Editing a minibinder against nicotinamide-nucleotide adenylyltransferase

The surface covered by this 76-residue helical minibinder combined a hydrophobic patch, built from aromatic rings, proline and leucine, with loops rich in polar and charged side chains. It belonged to nicotinamide-nucleotide adenylyltransferase from Thermoplasmata. Every structure and outcome described here was computed, not measured.

Target sequence: MNALFIGRFQPFHNGHLKVIEEASKHYKIIIIGIGSSQYSNTIENPFSDIERKFMIDKTLKERKIKNYKIIFIPDIHNPPKWVDHVLTIFSDFDIVLSNNDFTGKLFSEKGFIVKKTLLYNKERYSGKIIRNKIMKNEMWEELVPKEVFNFIKSKNGEERIRSLSR

Starting binder: GYYELFKRIVKVLGEDWVEEMADRLELAKDDKEKKEVEKEVKKEMKKKGYTDDEWFTFMWFLSNSAFVIQNIRLKQ

Folding the sequences together gives this model.
């Protein structure tokens, strides 16, 4: 069985990694859907779809996780058509991994099995926490994989985020 | 459309208040905290006469809120 995991990954963080590491042990292929893929260089979406993909690829390669595919899911702002939109992009999955009850309900109403991740209630990682720490020049290194930290540093991504907040 | 409905609800409930709800959703540490926000939004929407379907639409956008709030701010 293949599983779909959708997130924005702004940036990819340790909470996301824990989900993918666990899912890679149970599913044939993990489809990683980069949501809101059309946006970049904004306060809430500082990194492009390709930058987000690069950070995920580097992290998973380092962990020797190979059973995944990355797809891009641009927003369409239409909840009743959301699932069909995803299916036109990629349809070869059986399970949806989501802690967003509203997105999960849309998939379940279309007949998909939706599972919450085991770490949902115990994880405090979020892209907003990380972006806020960067804006305030606070420590954020421990919240993300080293490959993500190194990428953001190498692209002057901290200043990109701070500049967008001004 | 559905996005226009979302934007109208944001204005009815107040941009600052909705942003606070979106922040609480994103920063929630567990399902209990998420459910508290969802219930509080539902309560306020019911006071304004919105249906459960409209609440679901609003919460779907709000739970993916990073874009939607940014779009509200940028479009003035």
């Amino acid at each position: 069985m293949n599983a779909l995991f959708i997130g924005r990954f702004q940036p990819f963080h340790n909470g996301h990694l824990k989900v993918i590491e666990e899912a890679s042990k149970h599913y044939k292929i993990i489809i990683i859907g980069i949501g809101s893929s059309q946006y970049s260089n904004t306060i809430e979406n500082p990194f492009s779809d390709i930058e987000r993909k690069f950070m995920i690829d580097k992290t998973l390669k380092e962990r020797k996780i190979k059973n995944y595919k990355i797809i891009f899911i641009p927003d369409i702002h239409n909840p009743p058509k959301w699932v069909d939109h995803v299916l036109t992009i990629f349809s070869d999955f059986d399970i949806v991994l989501s802690n967003n009850d509203f997105t999960g309900k849309l998939f379940s109403e279309k007949g998909f099995i939706v599972k919450k991740t085991l770490l949902y209630n115990k994880e405090r990682y979020s892209g907003k926490i990380i972006r806020n720490k960067i804006m305030k020049n606070e420590m954020w290194e421990e919240l993300v994989p080293k490959e993500v930290f190194n990428f953001i540093k190498s692209k002057n991504g901290e200043e990109r985020i701070r500049s967008l907040s001004r | 459309g559905y996005y226009e409905l979302f934007k109208r609800i944001v204005k009815v409930l107040g941009e600052d208040w909705v942003e606070e709800m979106a922040d609480r959703l994103e920063l929630a540490k567990d399902d209990k905290e998420k459910k508290e926000v969802e219930k509080e939004v539902k309560k306020e929407m019911k006071k304004k006469g919105y249906t459960d379907d409209e609440w679901f639409t609003f919460m779907w956008f709000l739970s993916n809120s990073a874009f939607v709030i940014q779009n509200i701010r940028l479009k003035q």

At the start, the binder's fourth helix laid Trp55, Phe56, Met59 and Trp60 around target Phe102, while its second and third helices formed salt bridges with the target. Each trial edited the best design so far, called the incumbent, and edits were carried forward only when a variant displaced it.

Trial 1 put leucine in place of Asp23, which paired with target Lys128, and arginine in place of Glu38, which lay against target Phe102 near Asp101. Of the two designs, the incumbent was predicted to be by far the better binder. The variant could not be placed reliably on the target, so no contacts showed which edit was responsible.

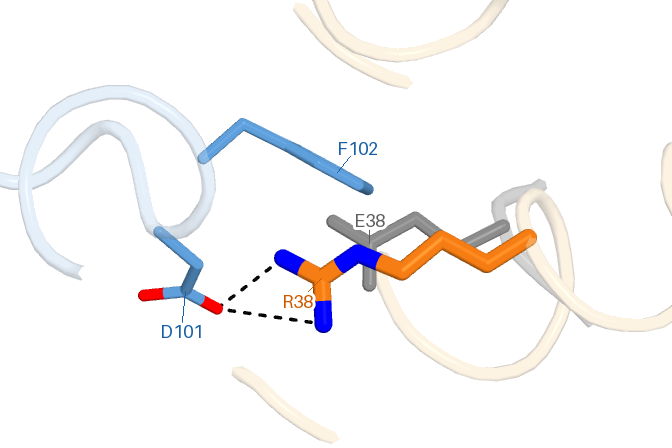
Arginine in place of binder Glu38 near target Asp101 and Phe102, with the old side chain gray, the new one orange and target residues blue. The close-ups each come from a single predicted structure, whose polar contacts are dashed; the discussion ignores those that don't recur across predictions.

Trial 2 put asparagine in place of Phe56, which touched target Phe102, Lys105 and Leu106, and tryptophan in place of Phe67, which touched target Tyr39 and Asp75. Binding was expected to fall sharply. The asparagine only grazed Phe102 and Lys105, and the tryptophan kept Tyr39 alone. Uncovering the hydrophobic patch was a plausible cause, though neither edit was tested separately.

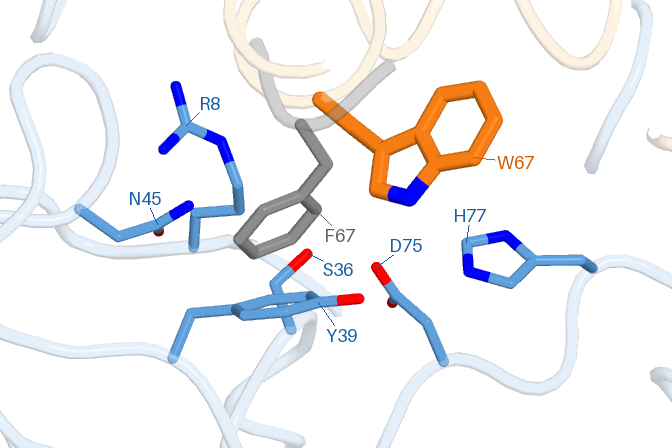
Tryptophan in place of binder Phe67, with target residues including Tyr39 and Asp75.

Trial 3 put serine in place of Tyr3, which rested on target His77, and aspartate in place of Trp60, which contacted target Pro79, Trp82, Phe102 and Leu106 and hydrogen-bonded to Thr103. The variant was predicted to lose a great deal of affinity, and its position was uncertain. A small charged group probably suited the tryptophan's nonpolar surroundings poorly, but the serine may also have contributed.

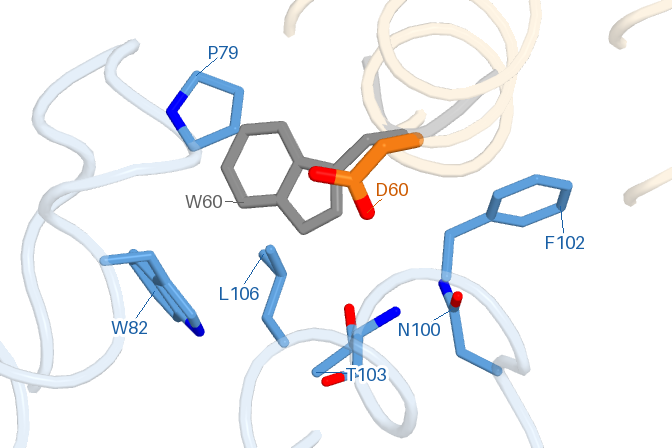
Aspartate in place of binder Trp60, laid onto the earlier pose, with target Pro79, Trp82, Phe102 and Leu106.

Trial 4 put glycine in place of Val68, a loop residue without a lasting target contact. The edit made the modelled binder stickier, and the variant became the incumbent. Gly68 only brushed target Glu44, while binder Glu26 gained a backbone hydrogen bond to target Lys122 and binder Lys34 came near that same lysine. Glycine permits backbone angles that valine resists, so the loop may have settled more easily.

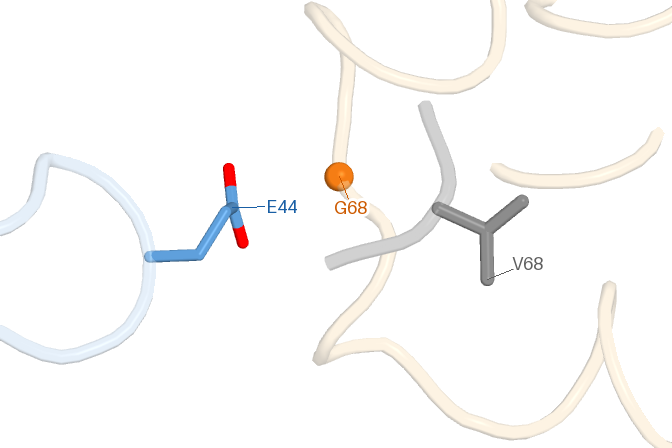
Glycine in place of binder Val68 near target Glu44, with the old binder laid onto the new pose.

Trial 5 put isoleucine in place of Thr57, a fourth-helix residue with no consistent target partner. Neither design was predicted to bind better, and the incumbent stayed. The isoleucine reached target Pro79, but extra packing on a residue already covered by the binder's aromatic rings apparently added little.

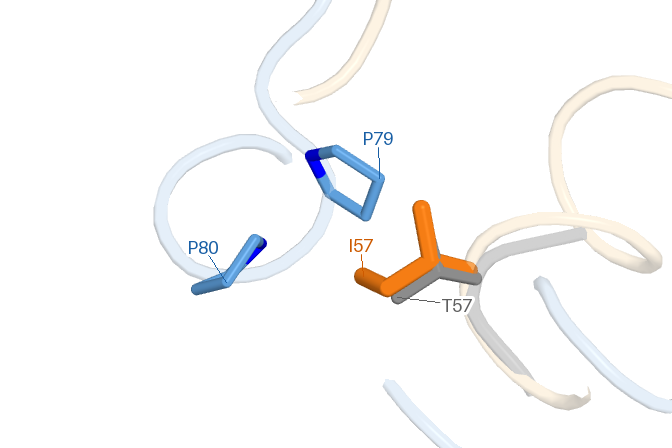
Isoleucine in place of binder Thr57, with target Pro79 and Pro80.

Trial 6 put glutamate in place of Asp31, which formed a salt bridge from the third helix to target Lys116 and sat near target Asp101. Binding was expected to stay level, and the edit was dropped. Glutamate kept both the salt bridge and the acidic neighbour, so its extra length probably left attraction and repulsion balanced as before.

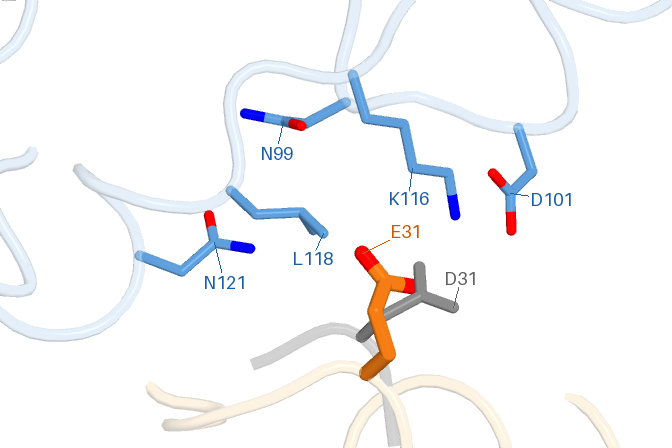
Glutamate in place of binder Asp31, with target residues including Asp101 and Lys116.

Trial 7 put leucine in place of Met45, which had no regular target contact, and glutamate in place of Ile69, a loop residue that skimmed target Glu44 and Lys128. The variant was predicted to gain affinity and became the incumbent. The binder shifted, and Glu69 lay against target Ile6 while hydrogen-bonding to Ser98, Asn100 and Thr103. Binder Glu19 and Lys34 gained salt bridges to target Lys128 and Asp101, respectively, while binder Leu27 left target Ile129. Hydroxyl and amide groups suit a carboxylate, making Glu69 the likelier cause, although Leu45, still without a target partner, could have acted through the fold.

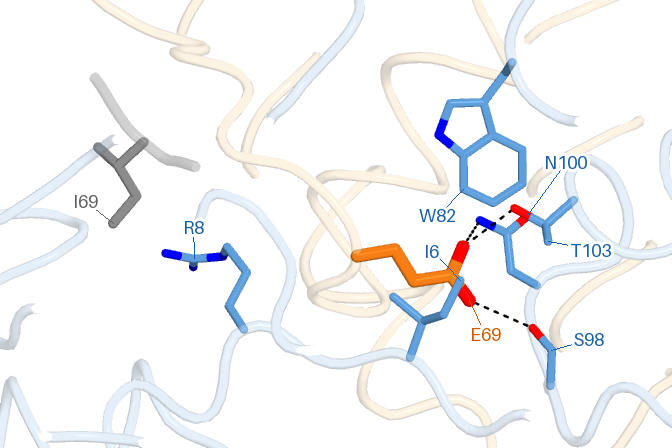
Glutamate in place of binder Ile69 near target Ile6, Ser98, Asn100 and Thr103, with the old binder laid onto the new pose.

Trial 8 put methionine in place of Glu19, the second-helix residue now paired with target Lys128. The edit left the modelled binder less sticky and was discarded. Methionine found no stable partner, the binder shifted again, and its Lys34 lost the bridge to target Asp101. The charge on Glu19 may therefore have helped hold the whole binder in position.

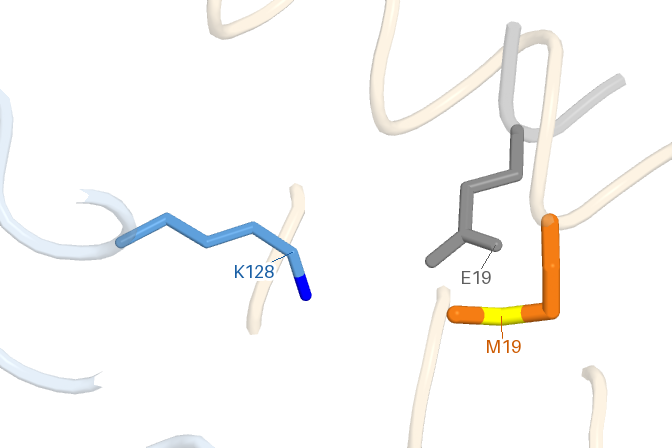
Methionine in place of binder Glu19, with target Lys128.

Trial 9 put glutamine in place of Lys34 and arginine in place of Ser65. The lysine had bonded to target Asp101 and the Asn99 backbone while sitting near target Lys116; the serine had no settled contact. The variant was the better predicted binder and became the incumbent. Gln34 kept the backbone bond and hydrogen-bonded to both Asp101 and Lys116, while Arg65 paired with target Glu44, albeit near target Lys128. An amide both donates and accepts hydrogen bonds, which may suit a site of mixed charge, but either edit could have supplied the gain.

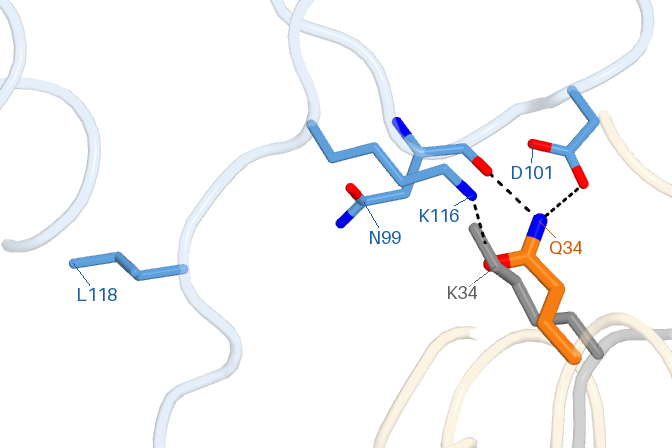
Glutamine in place of binder Lys34, with target Asn99, Asp101, Lys116 and Leu118.

Trial 10 put glutamate in place of Ser63, which touched target Asn100, and glycine in place of Gln70, which contacted target Asp75, Trp82 and the Ile76 backbone. Binding was expected to remain about the same, so neither edit was kept. Glu63 added contact with target Phe102 and a hydrogen bond to the backbone of target Asp101, close to its negative charge, while Gly70 made only faint contacts. Gains and losses may have cancelled.

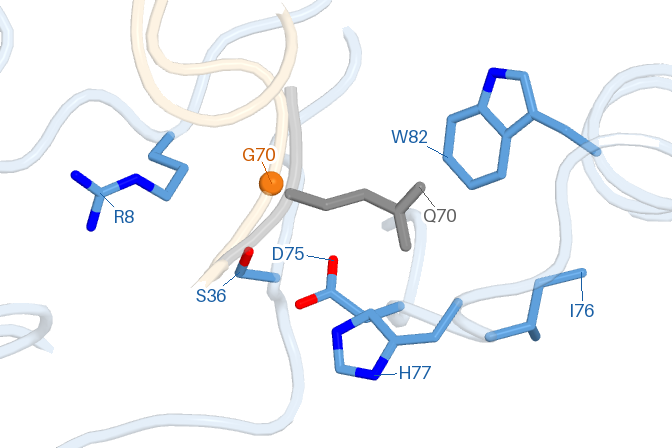
Glycine in place of binder Gln70, with target residues including Asp75, Ile76 and Trp82.

Trial 11 put leucine in place of Tyr3, the first-helix residue lying on target His77. The variant was predicted to keep the affinity of the incumbent, which stayed. Leucine also rested on His77, suggesting that this contact needed neither an aromatic ring nor a hydroxyl.

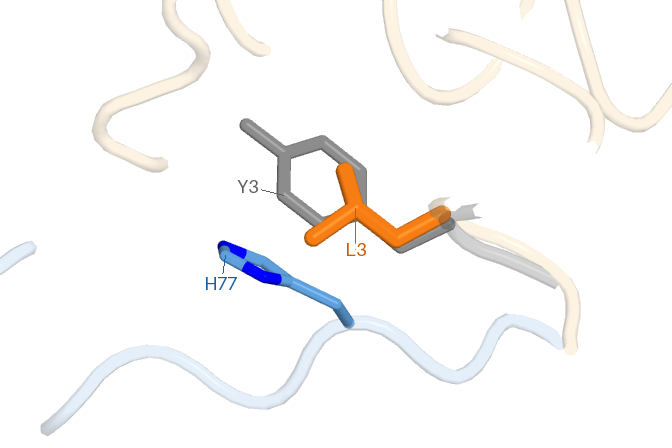
Leucine in place of binder Tyr3, with target His77.

Trial 12 put proline in place of Leu25, which had no persistent target contact, and arginine in place of Glu38, which lay against target Asp101 and Phe102. The pair made the modelled binder far less sticky and was discarded. Pro25 made a backbone hydrogen bond to target Lys122. Arg38 kept Phe102 and bridged to Asp101, but binder Lys35 lost its own bridge there, and binder Trp60 lost its bond to target Thr103. Proline may have strained the second helix, yet Arg38 had now appeared in two large setbacks, neither of which isolated it.

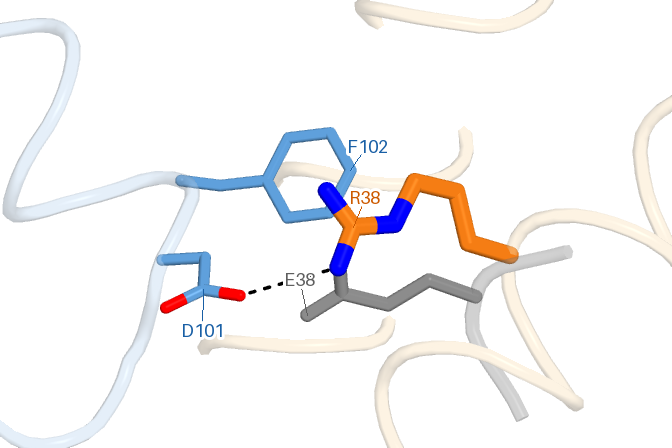
Arginine in place of binder Glu38, with target Asp101 and Phe102.

Trial 13 put histidine in place of Asp31, the partner of target Lys116, and glutamate in place of Met59, which touched target Phe102. Neither design emerged as the better predicted binder, and the incumbent remained. His31 lay against target Lys116 and Leu119, perhaps offsetting the lost salt bridge. Glu59 still met Phe102, presumably through the nonpolar stem of its side chain.

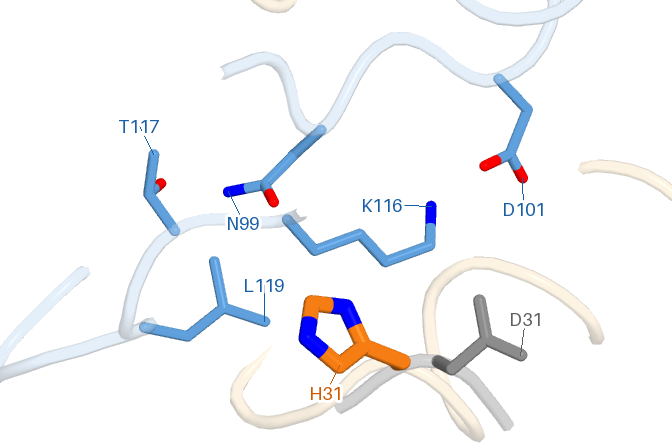
Histidine in place of binder Asp31, with target residues including Asp101, Lys116 and Leu119.

Trial 14 put glutamate in place of Asp30 and arginine in place of Thr57, which lightly touched target Leu119 and Pro79, respectively. Expected binding stayed level, and both edits were dropped. Glu30 grazed target Leu118, and Arg57 settled against Pro79. As with isoleucine earlier, closer contact with that proline seemed to offer little.

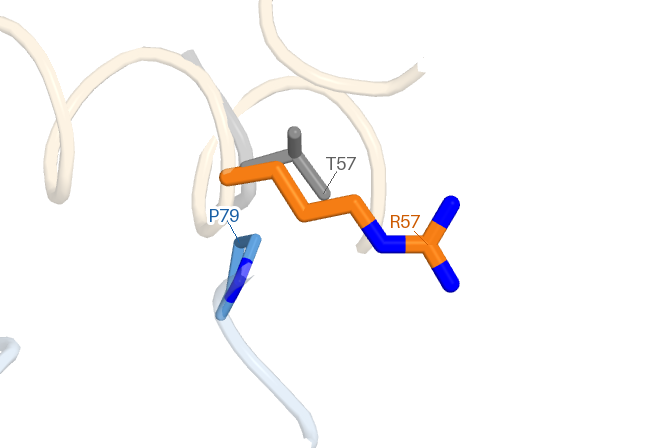
Arginine in place of binder Thr57, with target Pro79.

Trial 15 put glutamate in place of Asp31, which paired with target Lys116, and glutamine in place of Glu38, which touched target Asp101 and Phe102. Predicted affinity held steady, so the incumbent stayed. Glu31 kept the salt bridge, and Gln38 kept Phe102 while hydrogen-bonding to Asp101. Binder Gln34 lost its own bond to that aspartate, so one partner may simply have replaced another.

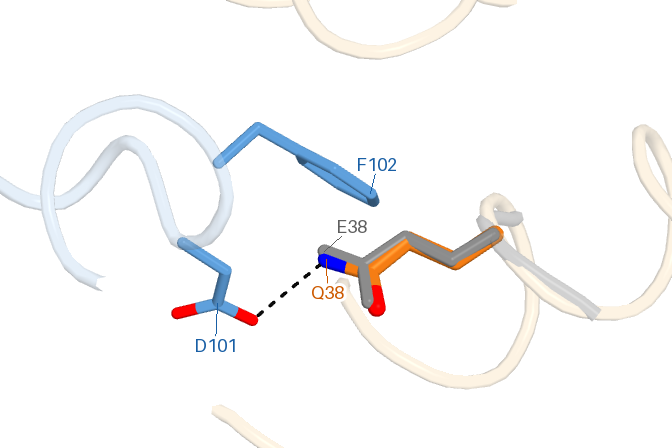
Glutamine in place of binder Glu38, with target Asp101 and Phe102.

Trial 16 put tyrosine in place of Lys29, a loop residue salt-bridged to target Glu123. The modelled binder was no more or less sticky, and the edit was not kept. Tyrosine only skimmed target Leu118, Lys122 and Arg124, while binder Glu26 and Leu27 gained packing on target Ser126 and Ile129. The bridge thus appeared dispensable or easily compensated.

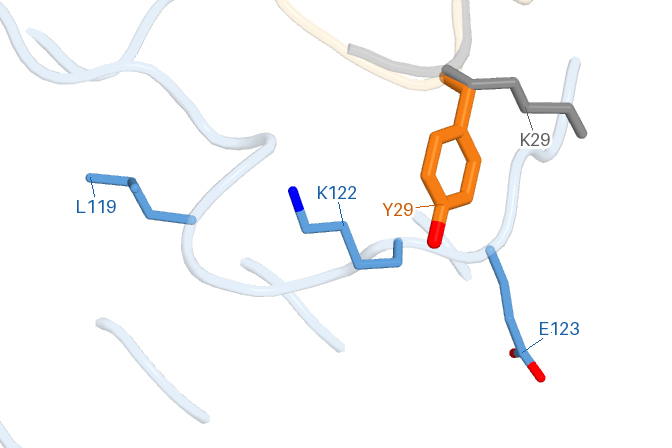
Tyrosine in place of binder Lys29, with target Leu119, Lys122 and Glu123.

Trial 17 put glutamate in place of Asp30, the loop residue brushing target Leu119, this time alone. The prediction favored neither design, leaving the incumbent in place. Glu30 just reached target Leu118, and binder Gln34 again lost its bond to target Asp101. The edited position was probably too peripheral for a longer acid to matter.

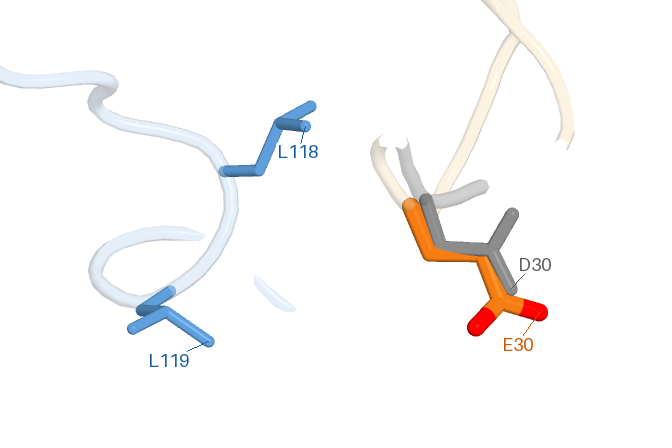
Glutamate in place of binder Asp30, with target Leu118 and Leu119.

Trial 18 put glutamine in place of Ala28, which grazed target Leu119 and Lys122, and asparagine in place of Lys29, the partner of target Glu123. Binding was expected to decrease, and the incumbent stayed. Gln28 rested on Leu119, Asn29 hydrogen-bonded to the Lys122 backbone, and contacts around target Asp101 rearranged. The lost salt bridge was an unlikely sole cause, since Tyr29 had lacked it too, and the contacts gave no clear explanation.

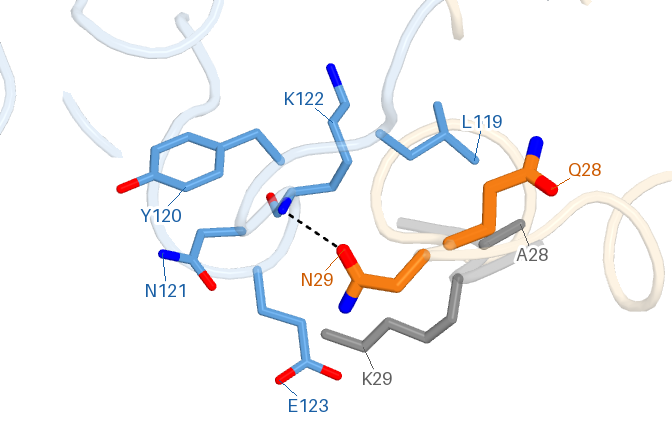
Glutamine in place of binder Ala28 and asparagine in place of Lys29, with target Leu119 through Glu123.

The best design overall came from trial 9 and carried Gln34, Leu45, Arg65, Gly68 and Glu69. It was predicted to bind far better than the starting design, with a confidently modelled interface.

Final binder: GYYELFKRIVKVLGEDWVEEMADRLELAKDDKEQKEVEKEVKKELKKKGYTDDEWFTFMWFLSNRAFGEQNIRLKQ

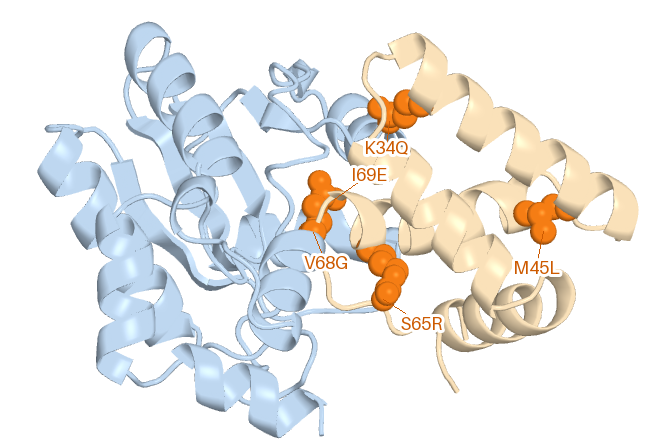
The whole final complex, with the target pale blue, the binder pale orange and side chains that differ from the start as orange spheres.

The predictions favored a binder that covered the target's Pro79, Trp82, Phe102 and Leu106 with large hydrophobic side chains, notably Phe56 and Trp60. Beyond the fourth helix, they favored glycine at binder position 68 and glutamate at 69, the latter facing target Ser98, Asn100 and Thr103. Around this core, they favored an acid at binder position 19 for target Lys128, glutamine at 34 between target Asp101 and Lys116, and arginine at 65 for target Glu44. Of these preferences, only Gly68 and Glu19 were isolated by single edits.

Binder positions 3, 30, 31 and 57 tolerated some substitutions without predicted benefit. The predictions argued against removing the acid at 19 and, on the weaker evidence of paired edits, against small polar residues at 56 or 60, arginine at 38, proline at 25, leucine at 23, and glutamine at 28 combined with asparagine at 29.